# Shaping a minibinder against Methyltransferase-like 26

Target, Methyltransferase-like 26 from the gambiae species complex: MNIMRRITNPAGERNKDPILDVLRRVLSKTEPNLRLLEISSGVGLHAAYFAKEFPNITFQPSEYDTTLFGSIDAYRQDVKNVEPPIFIDISKPCTDWQNEANINHTMPTGSIICSI

Starting binder, 93 residues: DDDEDEVIFVYTFDDGSVLIIEVDDDDNIVTVAPSPDREDLAREVYEKATFQGGLSVKELKERAREFAKDRPNVIVLFTRPDGDTHAVVFRFR

This is the structural model for those sequences.
């Protein structure tokens, strides 16, 4: 068993470029110190892929299924602007996310991008 | 309140094609790309999409808006882990 191993996601491979095209339209490549919260990061393919194009943005991956954390960590090894994954249950109120120690430390006000 | 709020829904079909649906704050479809003639399908997939915990796109929007209310320029990315044919980007200005 290998906890830190990239898990293949064919659906994520198919839609990574269409989603990246949307991000190119809506994200700044020049504004410093941006942070993006990705919710339900899955295997971690997307955050690592998008982070290469936006070195000005720190990506915060998250997952409900913590068994995917090893794959997220494996994908982010080649980039410096992707944080370790955090646990988020989106079925809970957003205030519960804000009270978890991880999200308050990594997603300060004034520069946070939230996903649900 | 943000008068430039935007939901961008990226739906990926089994054949690999995509539909990019832009929806305003009142849930009106603004753009359907690359196939603007598919607005009826765009409405159906937007209304019926479900995410972790059975949440709809509208419920995701409410949670993202609450998270962003004290966090200006929030841009939100969500990917589905369990079958992964779509993503939702929330942009609050």
């Amino acid at each position: 068993m290998n906890i830190m191993r990239r898990i293949t996601n064919p659906a994520g491979e198919r839609n990574k470029d269409p989603i990246l095209d949307v991000l190119r339209r809506v994200l700044s490549k020049t504004e410093p110190n941006l942070r993006l919260l990705e919710i339900s990061s899955g295997v971690g393919l997307h955050a690592a892929y998008f982070a290469k194009e936006f070195p000005n943005i720190t990506f915060q991956p998250s997952e409900y299924d913590t068994t995917l954390f090893g794959s997220i960590d494996a994908y982010r090894q080649d980039v410096k602007n992707v944080e370790p994954p955090i646990f988020i249950d989106i079925s809970k109120p957003c205030t519960d996310w804000q009270n978890e120690a991880n999200i308050n430390h990594t997603m300060p006000t004034g520069s946070i991008i939230c996903s649900i | 309140d943000d008068d430039e709020d935007e939901v961008i829904f990226v739906y990926t079909f089994d054949d690999g094609s995509v539909l990019i649906i832009e929806v305003d704050d009142d849930d009106n479809i603004v753009t359907v790309a690359p196939s603007p003639d598919r607005e009826d399908l765009a409405r159906e997939v937007y209304e019926k999409a479900t995410f972790q915990g059975g949440l709809s796109v509208k419920e995701l929007k409410e949670r993202a808006r609450e998270f962003a209310k004290d966090r200006p320029n929030v841009i939100v990315l969500f990917t589905r882990p369990d079958g992964d044919t779509h993503a939702v980007v929330f942009r609050f200005r």

All structures and binding outcomes here are computed predictions, with no measurements behind them.

The site has a helical side and a strand-and-loop side. At the start, the binder's sheet covers the target helix bearing Asn15, Pro18, Ile19, Val22 and Val26, and its fourth strand makes backbone hydrogen bonds with target Ile39. The binder's second helix and a nearby loop face target Ile90, Cys94 and Trp97.

Each step makes substitutions in the parent, the best design so far, and is compared with it.

## Step 1

Would you expect Ile20Val + Leu55Tyr + Leu60Asp to loosen the binder's predicted hold?

Result: Yes, it loosens, and the parent stays. Binder Val20 still meets target Val22, Tyr55 still meets target Ile90 and Ser91, and position 60 remains peripheral. The binder shifts, however, losing its salt bridge from Glu22 to target Arg25 and its Gln52 contacts with target Tyr64 and Asp89. Replacing a helix leucine with a charge may also disturb the binder's own packing.

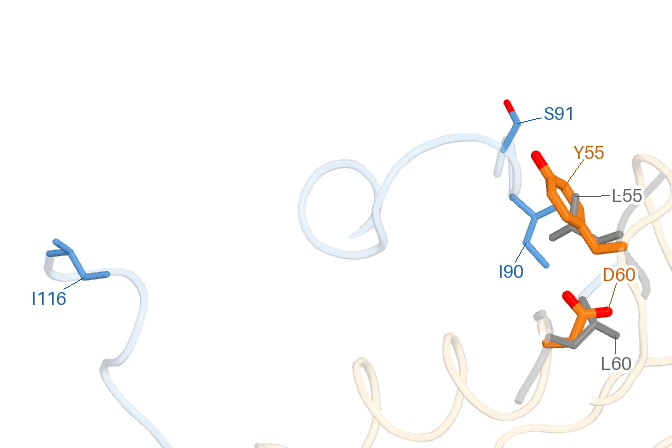
Leu55Tyr and Leu60Asp near target Ile90 and Ser91, with old side chains gray, new ones orange and target residues blue. Each close-up shows one of several predicted models, with close polar atoms joined by dashes; the discussion ignores those that don't recur across predictions.

## Step 2

After Val10Ala + Asp70Gln, does predicted binding go down?

Result: Yes, it goes down, so both are dropped. Binder Gln70 gains a backbone hydrogen bond with target Gly110, while binder Leu55 leaves target Ser91. Ala10 still touches target Ile19, but a methyl group probably covers this hydrophobic spot less well than valine does.

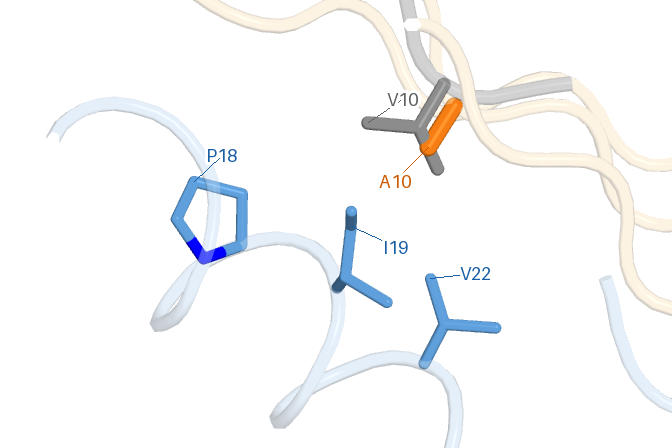
Val10Ala beside target Pro18, Ile19 and Val22.

## Step 3

Does Phe13Tyr + Val76Ala push the computed affinity up or down?

Result: Neither direction, it seems, and the parent stays. Binder position 13 gives up only a glancing contact with target Arg14. At position 76, packing and backbone bonding move from target Cys114 to Ile113, plausibly an even exchange.

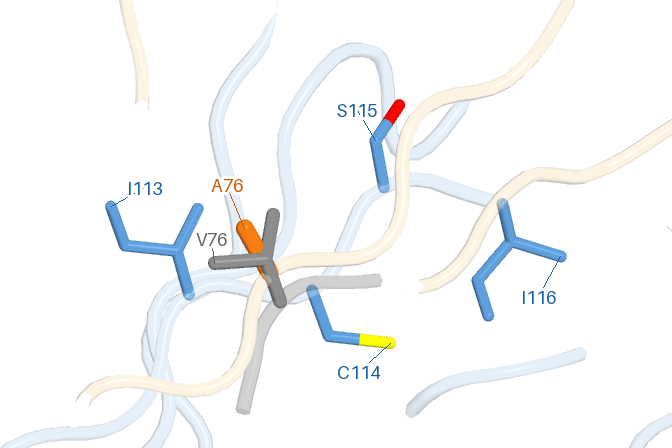
Val76Ala beside target Ile113 and Cys114.

## Step 4

Does Leu55Lys + Val74Ile + Val89Ala weaken or strengthen the modelled grip?

Result: It weakens it greatly, and the set is dropped. Binder Lys55 keeps target Ile90 but loses Ser91, and Ile74 settles against target Ile113. Ala89 loses valine's light contact with target Val22, Leu23 and Val26, and binder Gln52 no longer bonds to target Asp89. A charge beside a hydrophobic residue and thinner cover over the helix could both contribute.

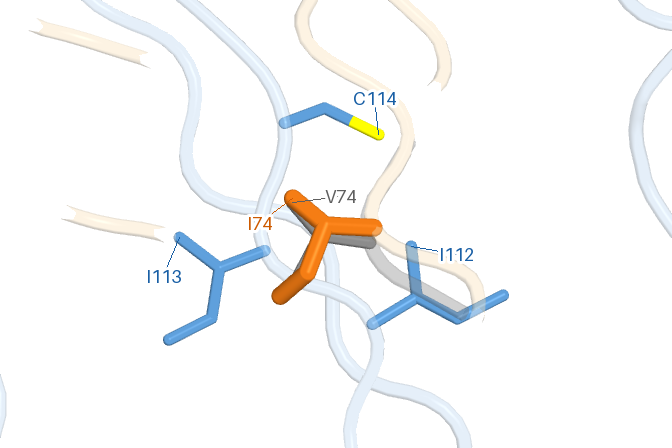
Val74Ile near target Ile112, Ile113 and Cys114.

## Step 5

Would you expect Gln52His + Val76Ile + Pro81Arg to loosen the predicted hold?

Result: No, it tightens it, and this becomes the parent. Binder His52 stays against target Tyr64 and Ile90 without glutamine's hydrogen bonds. Arg81 forms a salt bridge with target Asp65, where proline had no stable partner.

The binder also shifts: position 76 leaves target Cys114 to lie loosely near Leu37 and Ile39, binder Asn73 reaches target Leu34, and binder Ile75 reaches target Leu34 and Leu36. This seating along the target strand may matter as much as any single side chain.

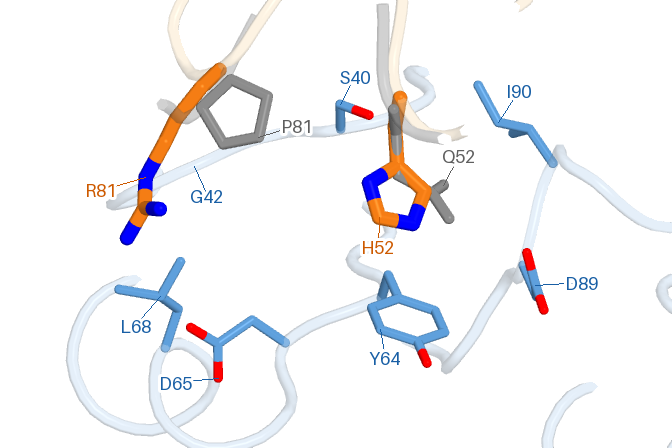
Gln52His and Pro81Arg with target Tyr64, Asp65, Asp89 and Ile90.

## Step 6

After Phe51Val + Glu66Tyr, does computed binding fall?

Result: Yes, it falls sharply, and the parent stays. Binder position 51 still grazes target Ile90, and position 66 still rests on target Cys94. The salt bridge from binder Arg91 to target Glu31 disappears, but the contacts hardly explain so large a drop.

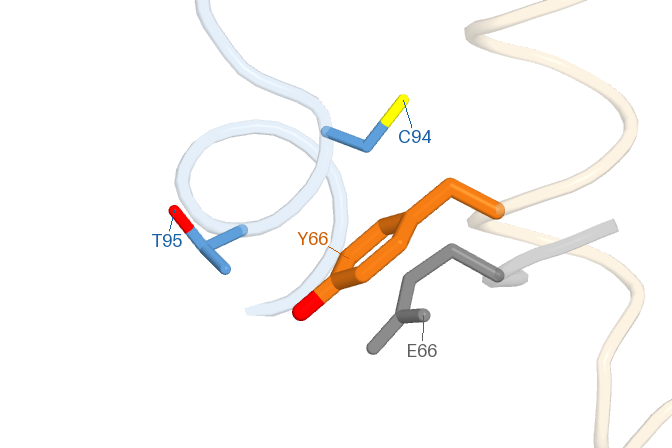
Glu66Tyr beside target Cys94 and Thr95.

## Step 7

Which way does Ile8Tyr + Arg81Asn push the predicted affinity?

Result: Up, and both are carried forward. Binder Tyr8 keeps target Val22 and Val26, and its larger side chain also reaches Arg25. Asn81 trades the salt bridge with target Asp65 for contact with Ala11 and Gly12 and a hydrogen bond to Asn15. Both substitutions extend the binder's cover of the helical side, so either could be responsible.

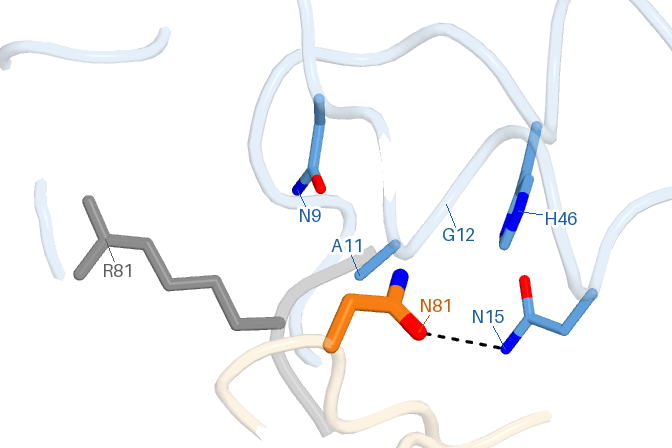
Arg81Asn near target Ala11, Gly12 and Asn15, with the old binder superimposed on the new pose.

## Step 8

Does Phe13Asp + Leu77Met weaken or strengthen the expected grip?

Result: Neither, it is essentially unchanged, and the parent stays. Binder Asp13 gains a hydrogen bond to target Arg14 through backbone atoms. Met77 preserves the backbone pairing with target Leu37 and Ile39 and the packing against Leu36 and Glu38, while exchanging Ile19 for Phe50. Methionine seems a fair hydrophobic stand-in for leucine.

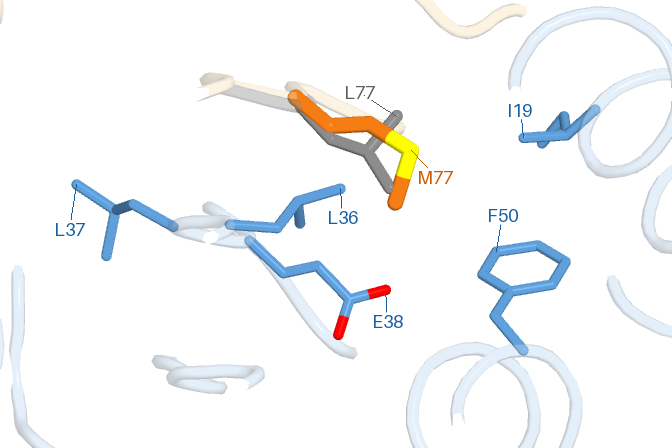
Leu77Met among target Ile19, Leu36, Glu38 and Phe50.

## Step 9

Would you expect Glu6Thr + Glu66Thr to loosen the modelled hold?

Result: No, the hold is about the same, and neither is kept. Binder position 6 remains on the fringe near target Val26, and Thr66 rests on target Cys94 as glutamate did. Neither negative charge appears essential.

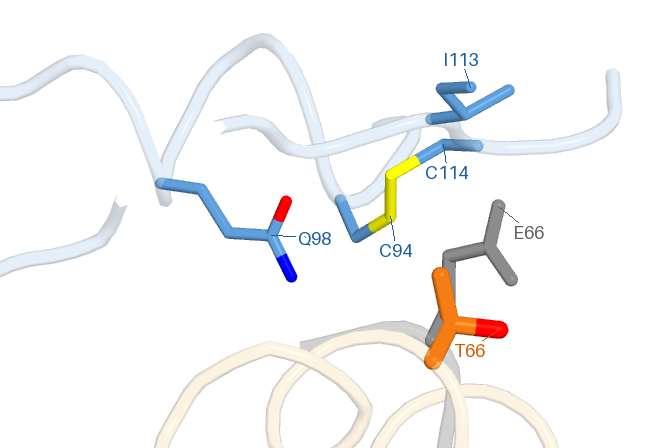
Glu66Thr near target Cys94 and Gln98.

## Step 10

After His52Ile + Val74Glu, does predicted binding go down?

Result: Yes, it goes down, and the parent stays. Binder Glu74 turns a faint contact with target Arg35 into a salt bridge, but Ile52 loses target Tyr64 and keeps only Ile90. Hydrogen bonds to target Asn15 and Asn104 also go. Histidine's flat ring may suit the tyrosine better, and the new charge pair apparently fails to offset the losses.

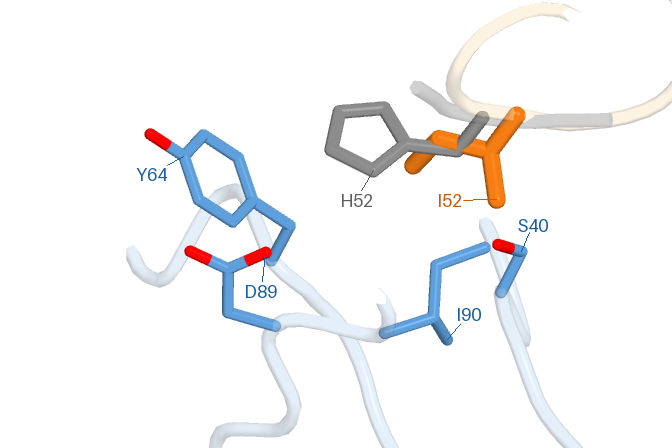
His52Ile beside target Tyr64 and Ile90.

## Step 11

Does Asn73Ser + Leu77Gln move the computed affinity up or down?

Result: Down, so both are dropped. Both binder positions keep their backbone pairing, yet Ser73 loses target Leu34, and Gln77 loses the packing against target Ile19, Leu36 and Glu38. A polar amide probably fits this largely hydrophobic patch poorly, which suggests that strand pairing needs side-chain support.

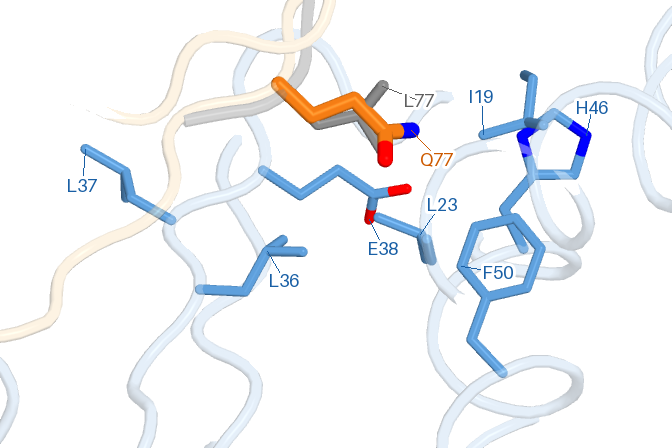
Leu77Gln among target Ile19, Leu36, Glu38 and Phe50.

## Step 12

Does Arg71Ser + Ile75Ser weaken or strengthen the predicted grip?

Result: It weakens it, and the parent stays. Binder Ser71 loses arginine's contacts with target Asn104, Met107 and Thr109. Ser75 still pairs with the backbone of target Arg35 and Leu37 but no longer covers Val26, Leu27, Leu34 and Leu36. Serine is likely too small and polar for that cluster, though its share of the loss is unknown.

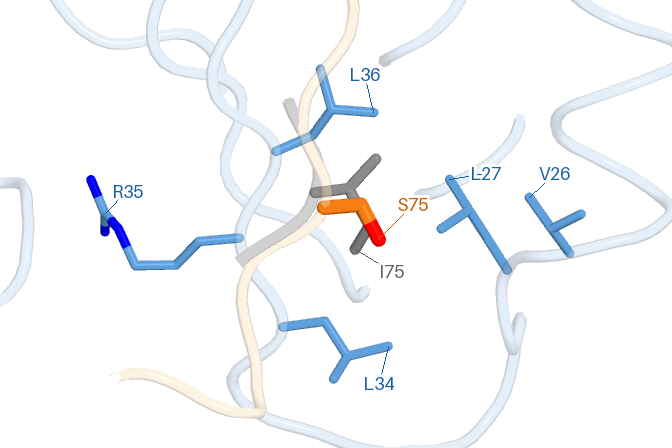
Ile75Ser facing target Val26, Leu27, Leu34 and Leu36.

## Step 13

Would you expect Asn73Phe + Ile76Leu to loosen the computed hold?

Result: Yes, it loosens, and neither is kept. The binder shifts, and its Phe73 leaves target Leu34 and Arg35 for Ile112. Position 76, previously marginal, now pairs with target Leu37 and Ile39 and lies against Ile19, Glu38 and Phe50. That is much the role of binder Leu77 in the parent, suggesting that the strand slips into a less favorable register.

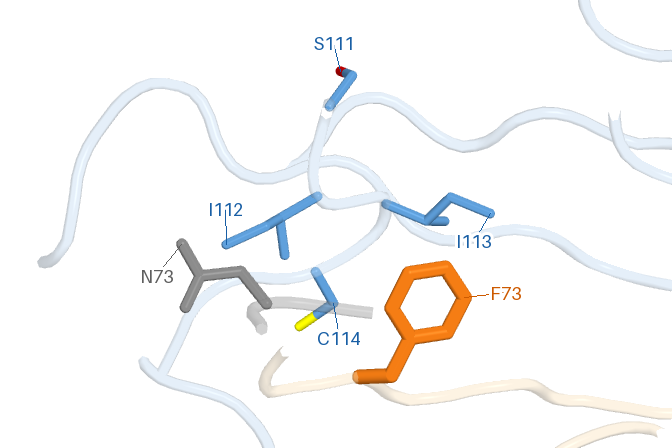
Asn73Phe near target Ile112 and Ile113, with the old binder superimposed on the new pose.

## Step 14

After Thr12Ser + Ile75Pro, does modelled binding decline?

Result: Yes, steeply, and the parent stays. Binder Ser12 loses target Arg14 and only brushes Asn15. Pro75 keeps just target Leu27 and loses the backbone bonds to Arg35 and Leu37, while binder Asn73 comes unpaired too. Proline has no backbone NH to donate and restricts the chain's shape, a likely reason for the broken pairing.

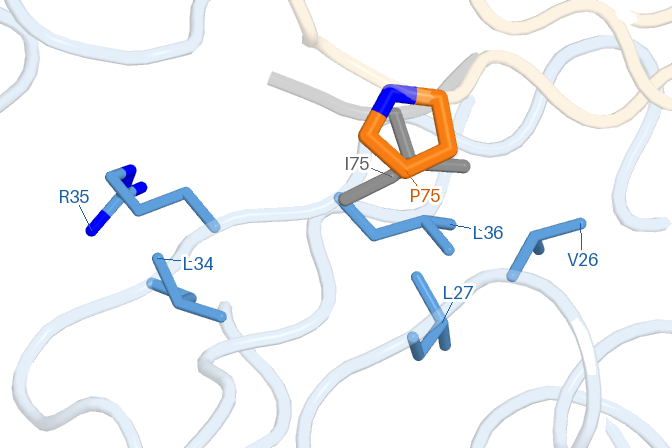
Ile75Pro beside target Leu27, Leu34, Arg35 and Leu36.

## Step 15

Which way does Leu55Met + Phe67Met + Leu77Val push the predicted affinity?

Result: Far down, and the set is dropped. Binder Met55 keeps target Ile90. Met67 holds target Trp97 and adds Ile39, but loses Leu37, Gln98, Ile103 and Met107. Val77 retains its backbone pairing and target Leu36, yet seems too short to reach Ile19 and Glu38. Packing thins in separate places, so no single substitution can take the blame.

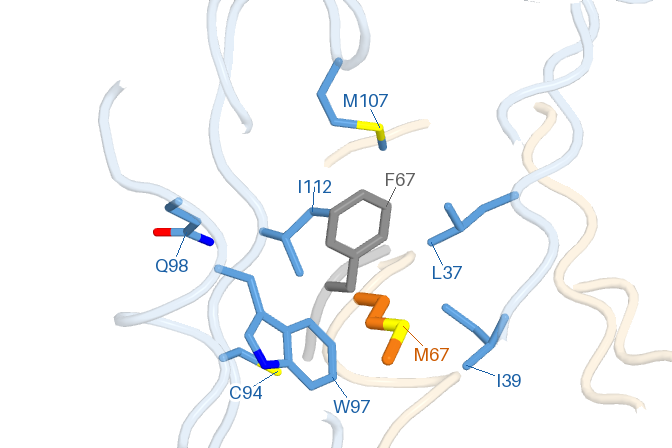
Phe67Met among target Leu37, Ile39, Trp97 and Met107.

## Step 16

Does Phe67Val + Arg71Asn weaken or strengthen the modelled grip?

Result: It strengthens it, giving a new parent. Binder Val67 keeps target Leu37 and Trp97 and adds Cys94, giving up Gln98, Ile103 and Met107. Asn71 leaves target Asn104, Met107 and Thr109 to rest on Ile112 and bond to the Ile113 backbone.

Binder Arg63 also gains hydrogen bonds to the backbone of target Ser91 and Lys92, as binder Glu66 does with target Cys94. Together, the smaller side chains may let the helix sit more snugly.

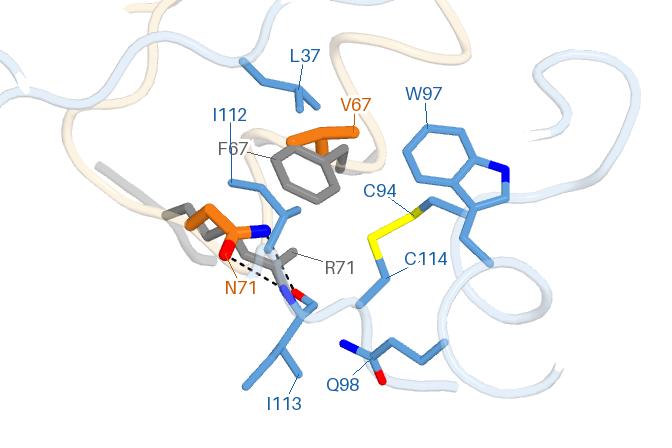
Phe67Val and Arg71Asn with target Leu37, Cys94, Trp97, Ile112 and Ile113.

## Step 17

Would you expect Asn73Val + Ala87Arg to loosen the predicted hold?

Result: Yes, it loosens greatly, and the parent stays. Binder Arg87 keeps target Ile19 and adds a salt bridge to Glu38 and hydrogen bonds to His46 and the Ser40 backbone. Val73, however, leaves target Leu34, and although it touches target Arg35, both it and binder Ile75 lose their backbone bonds to that residue. The added polar contacts seem unable to repay the frayed pairing.

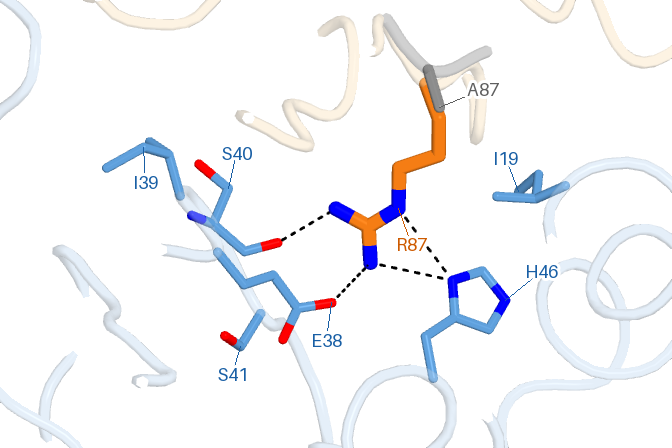
Ala87Arg among target Ile19, Glu38, Ser40 and His46.

## Step 18

After Val10Ala + Ile20Leu, does computed binding go down?

Result: Yes, it goes down, and neither is kept. Binder Ala10 exchanges target Pro18 and Ile19 for Val22, while Leu20 keeps target Val22 and exchanges Pro18 for Arg25. Binder Tyr8 loses target Val22 and Arg25. With steps 1 and 2, this suggests that the helix prefers the original valine and isoleucine, although neither position is tested alone.

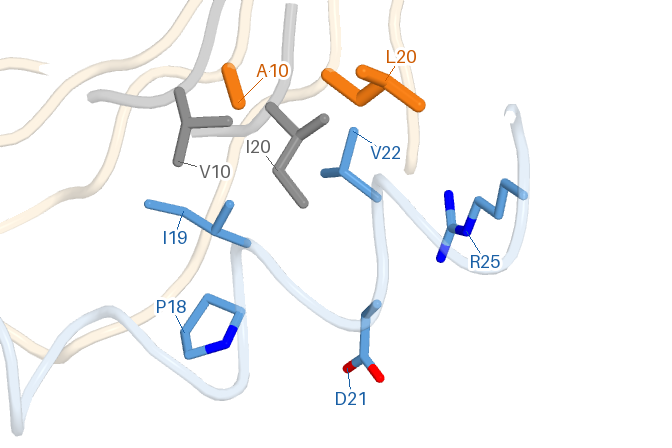
Ile20Leu and Val10Ala facing target Pro18, Ile19, Val22 and Arg25.

## The best design

The design from step 16 is the best overall and is predicted to bind far better than the start. It carries Ile8Tyr + Gln52His + Phe67Val + Arg71Asn + Val76Ile + Pro81Asn, accumulated in steps 5, 7 and 16.

Final binder: DDDEDEVYFVYTFDDGSVLIIEVDDDDNIVTVAPSPDREDLAREVYEKATFHGGLSVKELKERAREVAKDNPNVIILFTRNDGDTHAVVFRFR

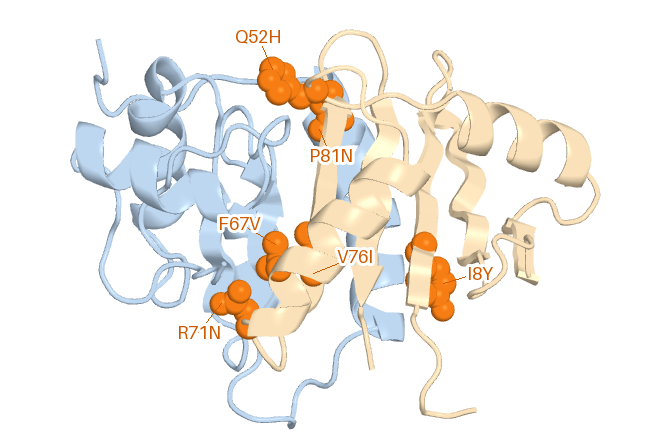
The final complex, with the target pale blue, the binder pale orange and side chains that differ from the start as orange spheres.

## What this target wants from a binder

Every step combines substitutions, so preferences at single positions are inferences. Most consistently, the predictions favor a binder strand, positions 73 to 79, paired with the backbone of target Arg35, Leu37 and Ile39. Asparagine at 73 fares best, alongside sizeable hydrophobic side chains: Ile75 against target Leu27, Leu34 and Leu36, and leucine or methionine at 77.

Over the target helix, they favor hydrophobic cover from binder Tyr8, Val10, Ile20 and Val89, a small Ala87 on target Ile19, and a neutral polar Asn81 bonding to target Asn15. On the other side, they favor a ring such as binder His52 against target Tyr64 and Ile90. They also favor the compact binder pair Val67 and Asn71, with Arg63 bonding to the target backbone from Ile90 to Lys92. Binder positions 6 and 13 look tolerant.

The predictions argue against proline in the paired stretch, small or polar residues at binder positions 75 and 77, and trimming the side chains that cover the helix. They also disfavor gaining a salt bridge when the surrounding packing or the pairing with the target strand is lost in exchange.